User: The target is an NAD-dependent epimerase/dehydratase domain-containing protein.

Target sequence: MLRGVSLRLPTVYGAGPGPHGNGVVTSMVRRALAGEPLPVWNEGSVERDLLHVRDAARAFAACLDRAQALAGRHWVVGTGRPVRVADLFGAVARSVAAHTGAPRVPVVSVAAPATATAADARGTVIDASAFRAVTGWRPRQSLPGALDELVATLAGHG

Starting minibinder: GKPRIAARYRGDRIPEDLHGIPEMLARDAIAAVERRNGLLPVEVEVDLYLRDGNPQAIVRLTYRL

Computed backbone of the complex, before any changes:
Amino acid sequence: MLRGVSLRLPTVYGAGPGPHGNGVVTSMVRRALAGEPLPVWNEGSVERDLLHVRDAARAFAACLDRAQALAGRHWVVGTGRPVRVADLFGAVARSVAAHTGAPRVPVVSVAAPATATAADARGTVIDASAFRAVTGWRPRQSLPGALDELVATLAGHG
Amino acid sequence: GKPRIAARYRGDRIPEDLHGIPEMLARDAIAAVERRNGLLPVEVEVDLYLRDGNPQAIVRLTYRL
Repeated sequence: MLRGVSLRLPTVYGAGPGPHGNGVVTSMVRRALAGEPLPVWNEGSVERDLLHVRDAARAFAACLDRAQALAGRHWVVGTGRPVRVADLFGAVARSVAAHTGAPRVPVVSVAAPATATAADARGTVIDASAFRAVTGWRPRQSLPGALDELVATLAGHG
Repeated sequence: GKPRIAARYRGDRIPEDLHGIPEMLARDAIAAVERRNGLLPVEVEVDLYLRDGNPQAIVRLTYRL
């Protein structure tokens, strides 16, 4: 009998394969490495839960340990500690400047694009307590440390 | 055998900087399974979508139980 475990993940970040894309954090690191300003919509006050790729991988591994208990339901996975996008981009700029020794790029407010909706401005709140209770999974990556690692990775690849 | 993989984008306005995330998540799920020597899924499905403007992914791990 086949049984499925469904995990709903928030914004995932970290180093991934490929020359382009891989999410907003990776994109902003690339912009900062290029010396370009980091644009936020409006004041960047919207909050996002940011799940590092290694924490996501540990959640996948936790599903193996508890496949029968998790099967047939969907589960929310996230850190439960949302971050303002302006603060995230500020942290990206600081991490890149520390790595390169170059001046820190500014975080700049821009108007939201015409296709943006009121929902695009709303923050995300993630409550993963049910998943943690069943599996014992917890996020381990700190945002500053993960950003320093990502910057080193992307700077090394050119 | 190795798990079957399906990586998909759902919806009309998926930002270009999100390209590659479903594939990365699928590969990460497989690698995490291989490292644990545990019950392997027969299929890994990833759907990337926007919910209230926020990028989210649904990852489905299908097991033979």

Expert: All structures and effects here come from computational prediction, so real binding may differ.

User: What happens if the binder's Leu61 goes to Asp?

Expert: Leu61, in the third strand, makes a backbone hydrogen bond with target Val5 and rests against Phe60 and Cys63. The calculation strongly disfavors the mutation. No reliable bound arrangement emerges, probably because a charge is costly on this hydrophobic surface. The starting design remains the template.

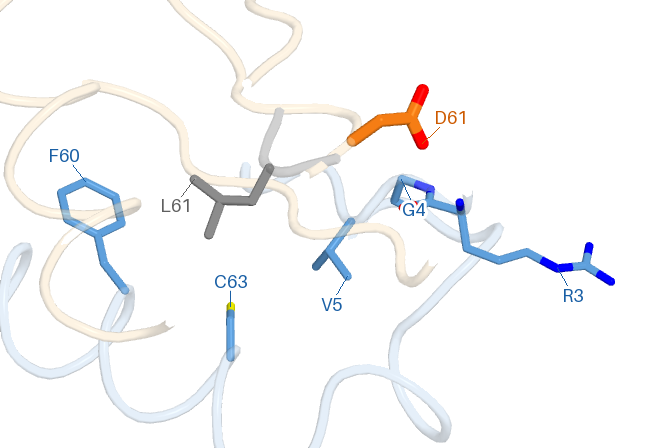
Leu61 to Asp, overlaid on the earlier pose near target Val5, Phe60 and Cys63, with the old side chain gray, the new orange and target residues blue. Here and below, any dashes link polar atoms that lie close in one sampled model; some don't hold up in repeat predictions, and the text doesn't count them.

User: What about Asn37 to His, in the binder's first helix?

Expert: Asn37 has no consistent contact with the target. This candidate is more likely to bind, by the model, and becomes the template. His37 hydrogen-bonds to the backbone of target Ala61 and lies against Leu64 and Asp65, so the larger polar ring seems to bridge a gap that Asn leaves open.

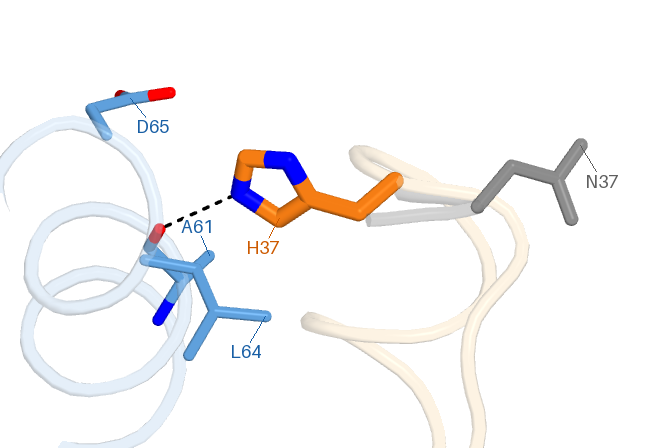
Asn37 to His, with target Ala61, Leu64 and Asp65.

User: And Ile58 to Thr in the third strand?

Expert: Ile58 leans on target Arg8. The calculation has no real preference, so the template stays. Thr only grazes Arg8 and its neighbors, and binder Tyr49 loses its hydrogen bond to Arg8, suggesting that neither contact is essential alone.

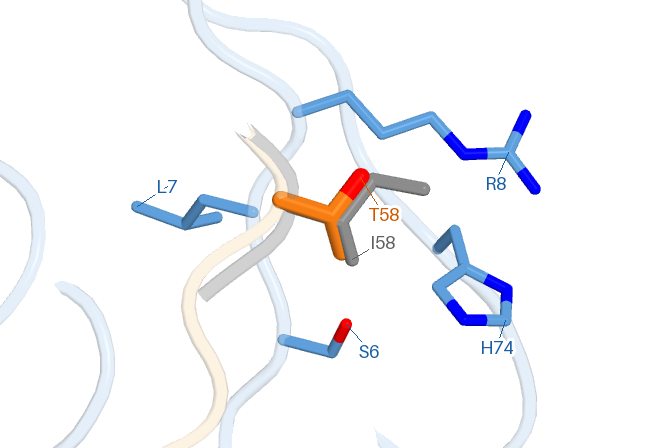
Ile58 to Thr, with target Ser6, Leu7, Arg8 and His74.

User: How does Asp17 to Thr fare together with Leu39 to Tyr?

Expert: Asp17, in the first helix, bonds through its backbone to target Asn22 and Gly23, while Leu39, in a loop, just brushes Leu64. The pair is expected neither to help nor to hurt, and is dropped. Thr17 keeps the Gly23 bond and Tyr39 finds no lasting partner, so these side chains may matter little.

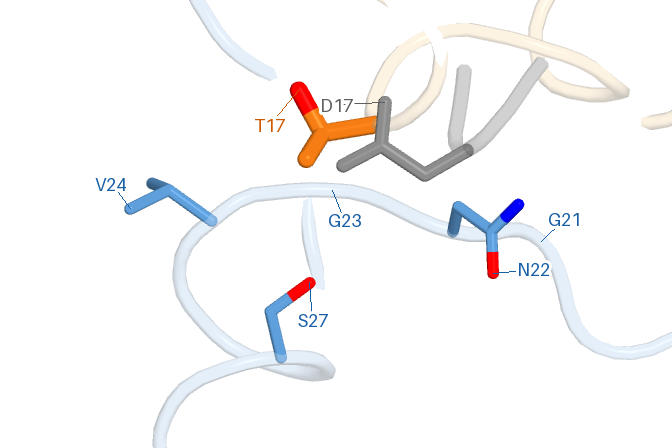
Asp17 to Thr, with target Asn22, Gly23 and Ser27.

User: What does Tyr63 to Phe do?

Expert: Tyr63, in the third strand, pairs its backbone with target Arg3 and sits against Leu64. By the model, binding is about as likely as before, and Tyr stays. Phe preserves both contacts, so the hydroxyl appears dispensable.

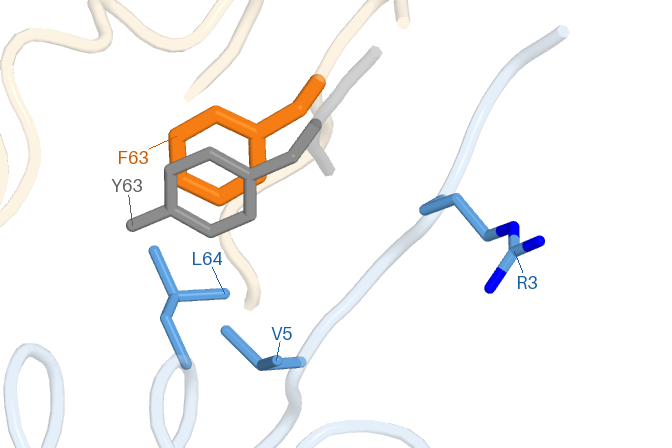
Tyr63 to Phe, with target Arg3, Val5 and Leu64.

User: And Gln56 to Phe, along the same strand?

Expert: Gln56 touches target Pro10. The mutation is neither favored nor disfavored, and the template is unchanged. Phe lies against target Arg8 instead, and the binder's helix gains some contacts while losing others, which may amount to an even trade.

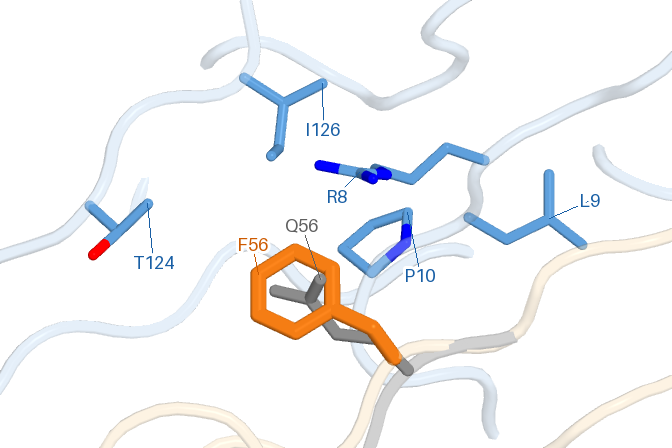
Gln56 to Phe, with target Arg8, Leu9 and Pro10.

User: Suppose the helix takes both Ala32 to Ile and Arg36 to Lys.

Expert: Ala32 touches target Ala57, while Arg36 rests on Ala61 and forms a salt bridge with Asp65. Together the mutations are expected to hurt badly, so both are discarded. Ile32 reaches target Arg58, and Lys36 keeps the salt bridge but leaves Ala61. Binder His37 also trades its bond to the Ala61 backbone for one to Asp65. Weaker contact around Ala61 may contribute, but neither mutation can be singled out.

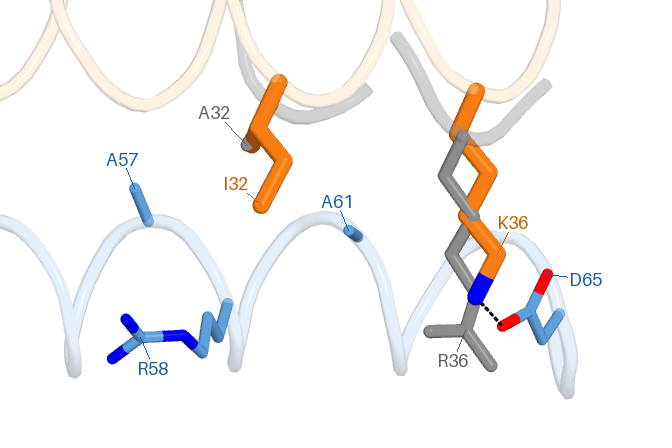
Ala32 to Ile and Arg36 to Lys, with target Ala57, Arg58, Ala61 and Asp65.

User: What about Tyr49 to Ala with Tyr63 to Asn?

Expert: Tyr49, in the second strand, hydrogen-bonds to target Arg8, and Tyr63 contacts Arg3 and Leu64. The model makes this candidate far less likely to bind, and the template stands. Ala49 has no stable target contact, and Asn63 gives up both of its position's contacts, touching target Leu2 instead. Losing the rings plausibly loosens the strands' hold, though each mutation's share is unclear.

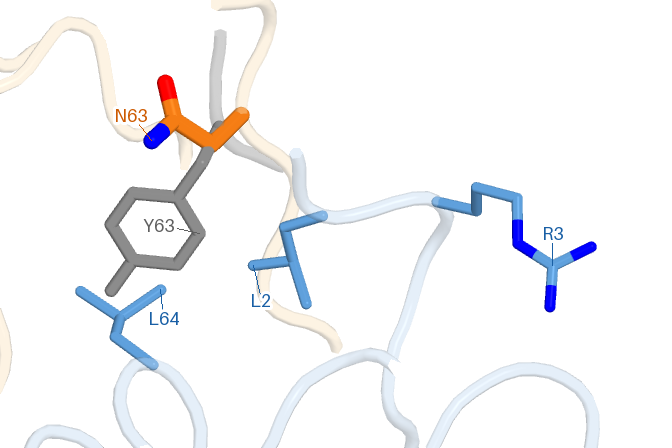
Tyr63 to Asn, with target Leu2, Arg3 and Leu64.

User: And Ala32 to Glu combined with Tyr63 to Phe?

Expert: Ala32 sits against target Ala57, and Tyr63 against Leu64 with its backbone bonded to Arg3. The calculation favors the pair, which becomes the template. Phe63 keeps those contacts, while Glu32 extends to target Arg58. Since Phe63 alone is neutral, Glu32 is the likelier source of the gain. Ile also reaches Arg58, so the negative charge may be what suits this spot, although no salt bridge is predicted.

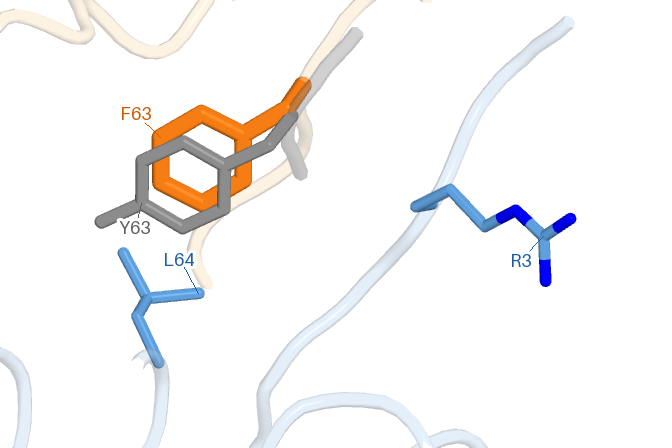
Tyr63 to Phe, with target Arg3 and Leu64.

User: What is the effect of Asp28 to His, a helical turn earlier?

Expert: Asp28 lies against target Val53. The mutation is expected to help, and is carried forward. His touches the same residue, and binder Met24 gains contact with target Asn22. A mostly uncharged ring is probably a better neighbor for valine than a carboxylate is.

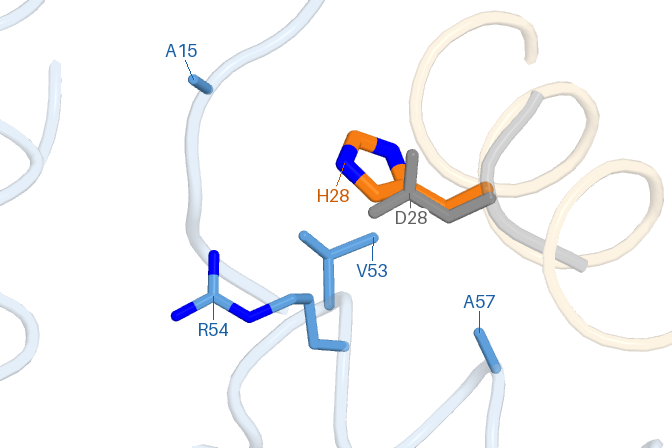
Asp28 to His, with target Ala15, Val53, Arg54 and Ala57.

User: How about Asp17 to Tyr?

Expert: In this template, Asp17 has backbone bonds to target Asn22 and Gly23, plus a hydrogen bond to Ser27. The likelihood of binding barely moves, by the model, so Asp stays. Tyr keeps the backbone bonds and exchanges Ser27 for packing against Gly23 and Val24. As with Thr, the main chain seems to do most of the work.

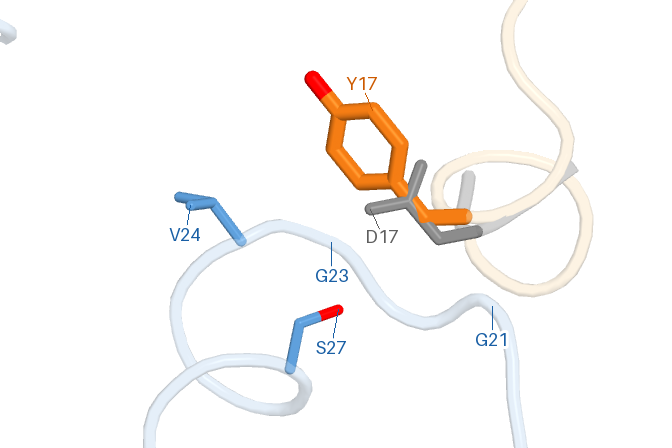
Asp17 to Tyr, with target Gly23, Val24 and Ser27.

User: And Leu65 to Ser, at the binder's C-terminus?

Expert: Leu65 pairs its backbone with target Met1 and leans on Arg3. No real change is expected, and the template is retained. Ser keeps the pairing and adds a hydrogen bond to the Met1 backbone, perhaps offsetting the lost Arg3 contact.

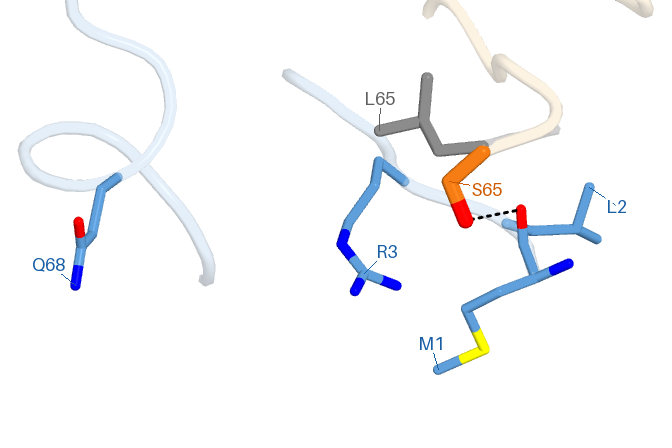
Leu65 to Ser, with target Met1, Leu2 and Arg3.

User: What comes of Gly20 to Tyr with Asn54 to Lys?

Expert: Gly20, in the helix, makes a backbone bond with target Gly21. Asn54, in the third strand, lies against target Arg48 and hydrogen-bonds to it. This candidate is heavily disfavored by the calculation and is set aside. Tyr20 contacts target Asn22, while binder Asp17 and Ile21 lose their hold on that residue. Lys54 stays beside Arg48 without the hydrogen bond. Crowding at the target loop, repulsion between positive charges, or both could be responsible.

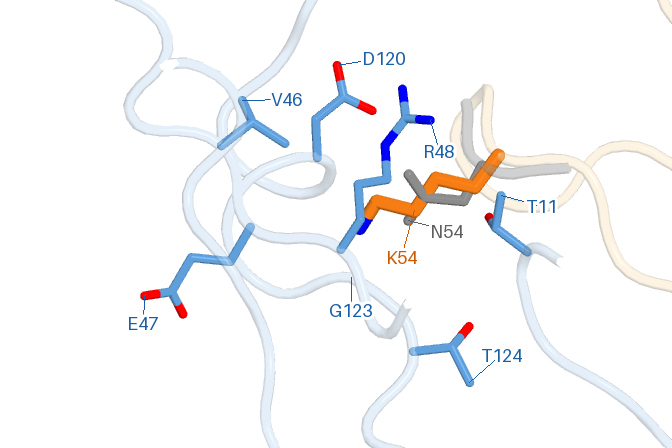
Asn54 to Lys, with target Thr11, Arg48 and Asp120.

User: What if Leu61 goes to Val?

Expert: Leu61 bonds to the backbone of target Val5 and rests on Phe60. The calculation treats the two side chains about equally, so Leu remains. Val keeps both contacts. Set beside the Asp result, this suggests that hydrophobic character matters more here than exact size.

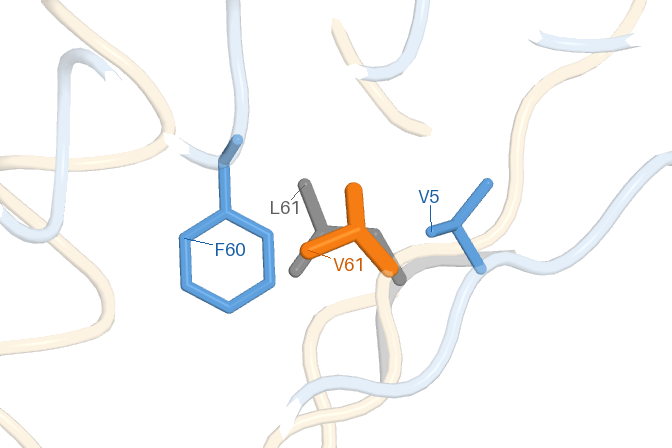
Leu61 to Val, with target Val5 and Phe60.

User: And Tyr49 to Asp?

Expert: Tyr49 hydrogen-bonds to target Arg8. The mutation is expected to hurt, and is not kept. Despite its opposite charge, Asp makes no lasting contact with Arg8, probably being too short. Because the Ile58 to Thr candidate loses that bond harmlessly, the ring itself may also matter, perhaps by supporting the binder's sheet.

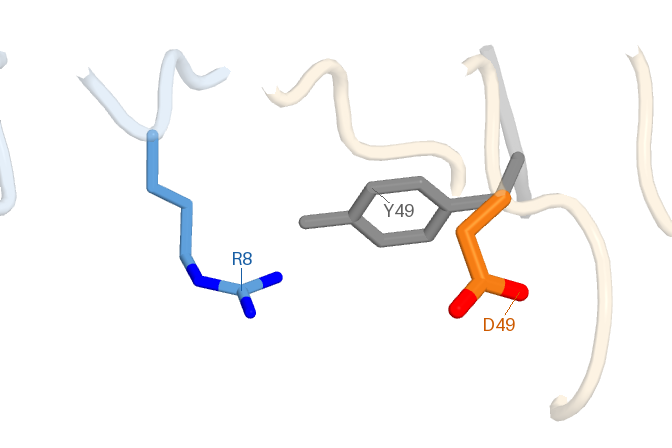
Tyr49 to Asp, with target Arg8.

User: How does the helix respond to Ala29 to Phe?

Expert: Ala29 faces target Phe60 and touches it. With Phe, binding is much less likely, by the model, so Ala stays. The ring contacts target Ala56 and Ala57 as well as Phe60, but extra contact need not mean a better fit. It probably wedges into a space where the two helices need to sit close.

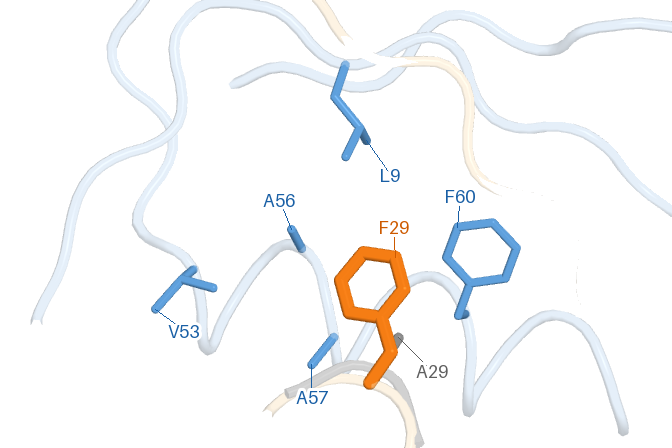
Ala29 to Phe, with target Ala56, Ala57 and Phe60.

User: What about Leu18 to Ala along with Leu39 to Ala?

Expert: Leu18, in the helix, skims target Gly21 and Gly23, and Leu39 only grazes Leu64. The pair is favored by the calculation and joins the template. Ala18 remains marginal and Ala39 has no persistent target contact. Elsewhere, binder Leu25 gains target Phe60, and binder Val33 shifts from Phe60 and Leu64 to Ala61. These contacts do not clearly explain the gain, and neither mutation can take sole credit.

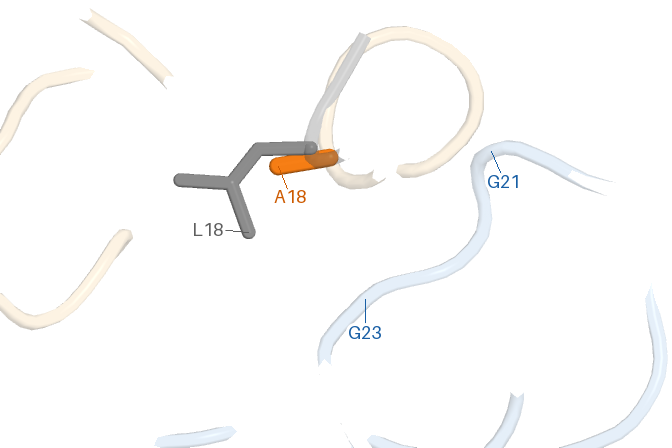
Leu18 to Ala, with target Gly21 and Gly23.

User: And Asn54 to Trp?

Expert: Asn54 now hydrogen-bonds to target Thr11 and rests against Arg48. Trp is expected to hurt considerably, and is not adopted. It touches target Thr11, Val24, Arg48, Val85 and Leu88 but loses the hydrogen bond. Together with the Lys candidate, this suggests that the site prefers a compact polar side chain.

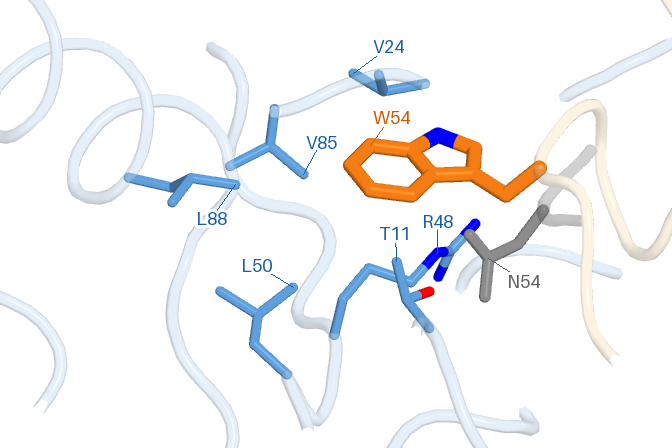
Asn54 to Trp, with target Thr11, Val24, Arg48, Val85 and Leu88.

User: Which design comes out best, and what does this target want?

Expert: The best carries Leu18 to Ala, Asp28 to His, Ala32 to Glu, Asn37 to His, Leu39 to Ala and Tyr63 to Phe. By the model, it is far more likely to bind than the starting design.

Final sequence: GKPRIAARYRGDRIPEDAHGIPEMLARHAIAEVERRHGALPVEVEVDLYLRDGNPQAIVRLTFRL

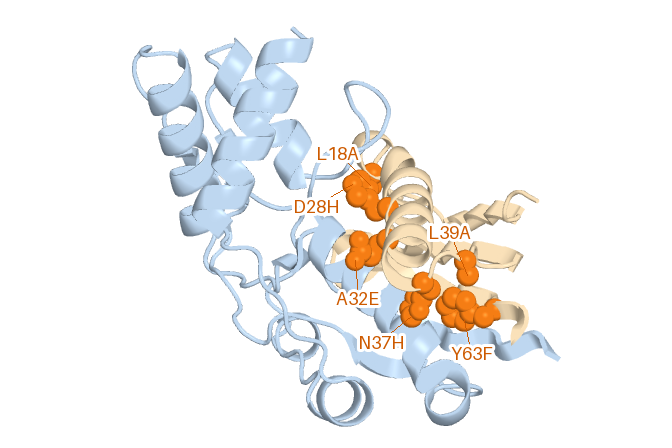
The whole final complex, with the target pale blue, the binder pale orange and mutated side chains as orange spheres.

The predictions favor a binder strand whose residues 57, 59, 61, 63 and 65 pair through the backbone with target Leu9, Leu7, Val5, Arg3 and Met1. They prefer Leu or Val at 61, against target Phe60, and accept either aromatic ring tested at 63, against Leu64. Nearby, they favor Tyr49 by target Arg8 and a compact hydrogen-bonding Asn54 by Thr11 and Arg48.

Along the binder's helix, the favored design has backbone bonds from residues 17 and 20 to the target's Gly21 to Gly23 stretch, hydrophobic Met24 and Leu25, and a small Ala29 facing target Phe60. His28 suits target Val53, Glu32 probably suits Arg58, and Arg36 and His37 cover Ala61 and Asp65. Binder positions 17, 56, 58 and 65 tolerate the substitutions tested.

The predictions argue against a negative charge at 61, bulky rings at 29 or 54, and Asp at 49. They also disfavor Ile32 with Lys36, Ala49 with Asn63, and Tyr20 with Lys54, although that evidence applies only to the pairs.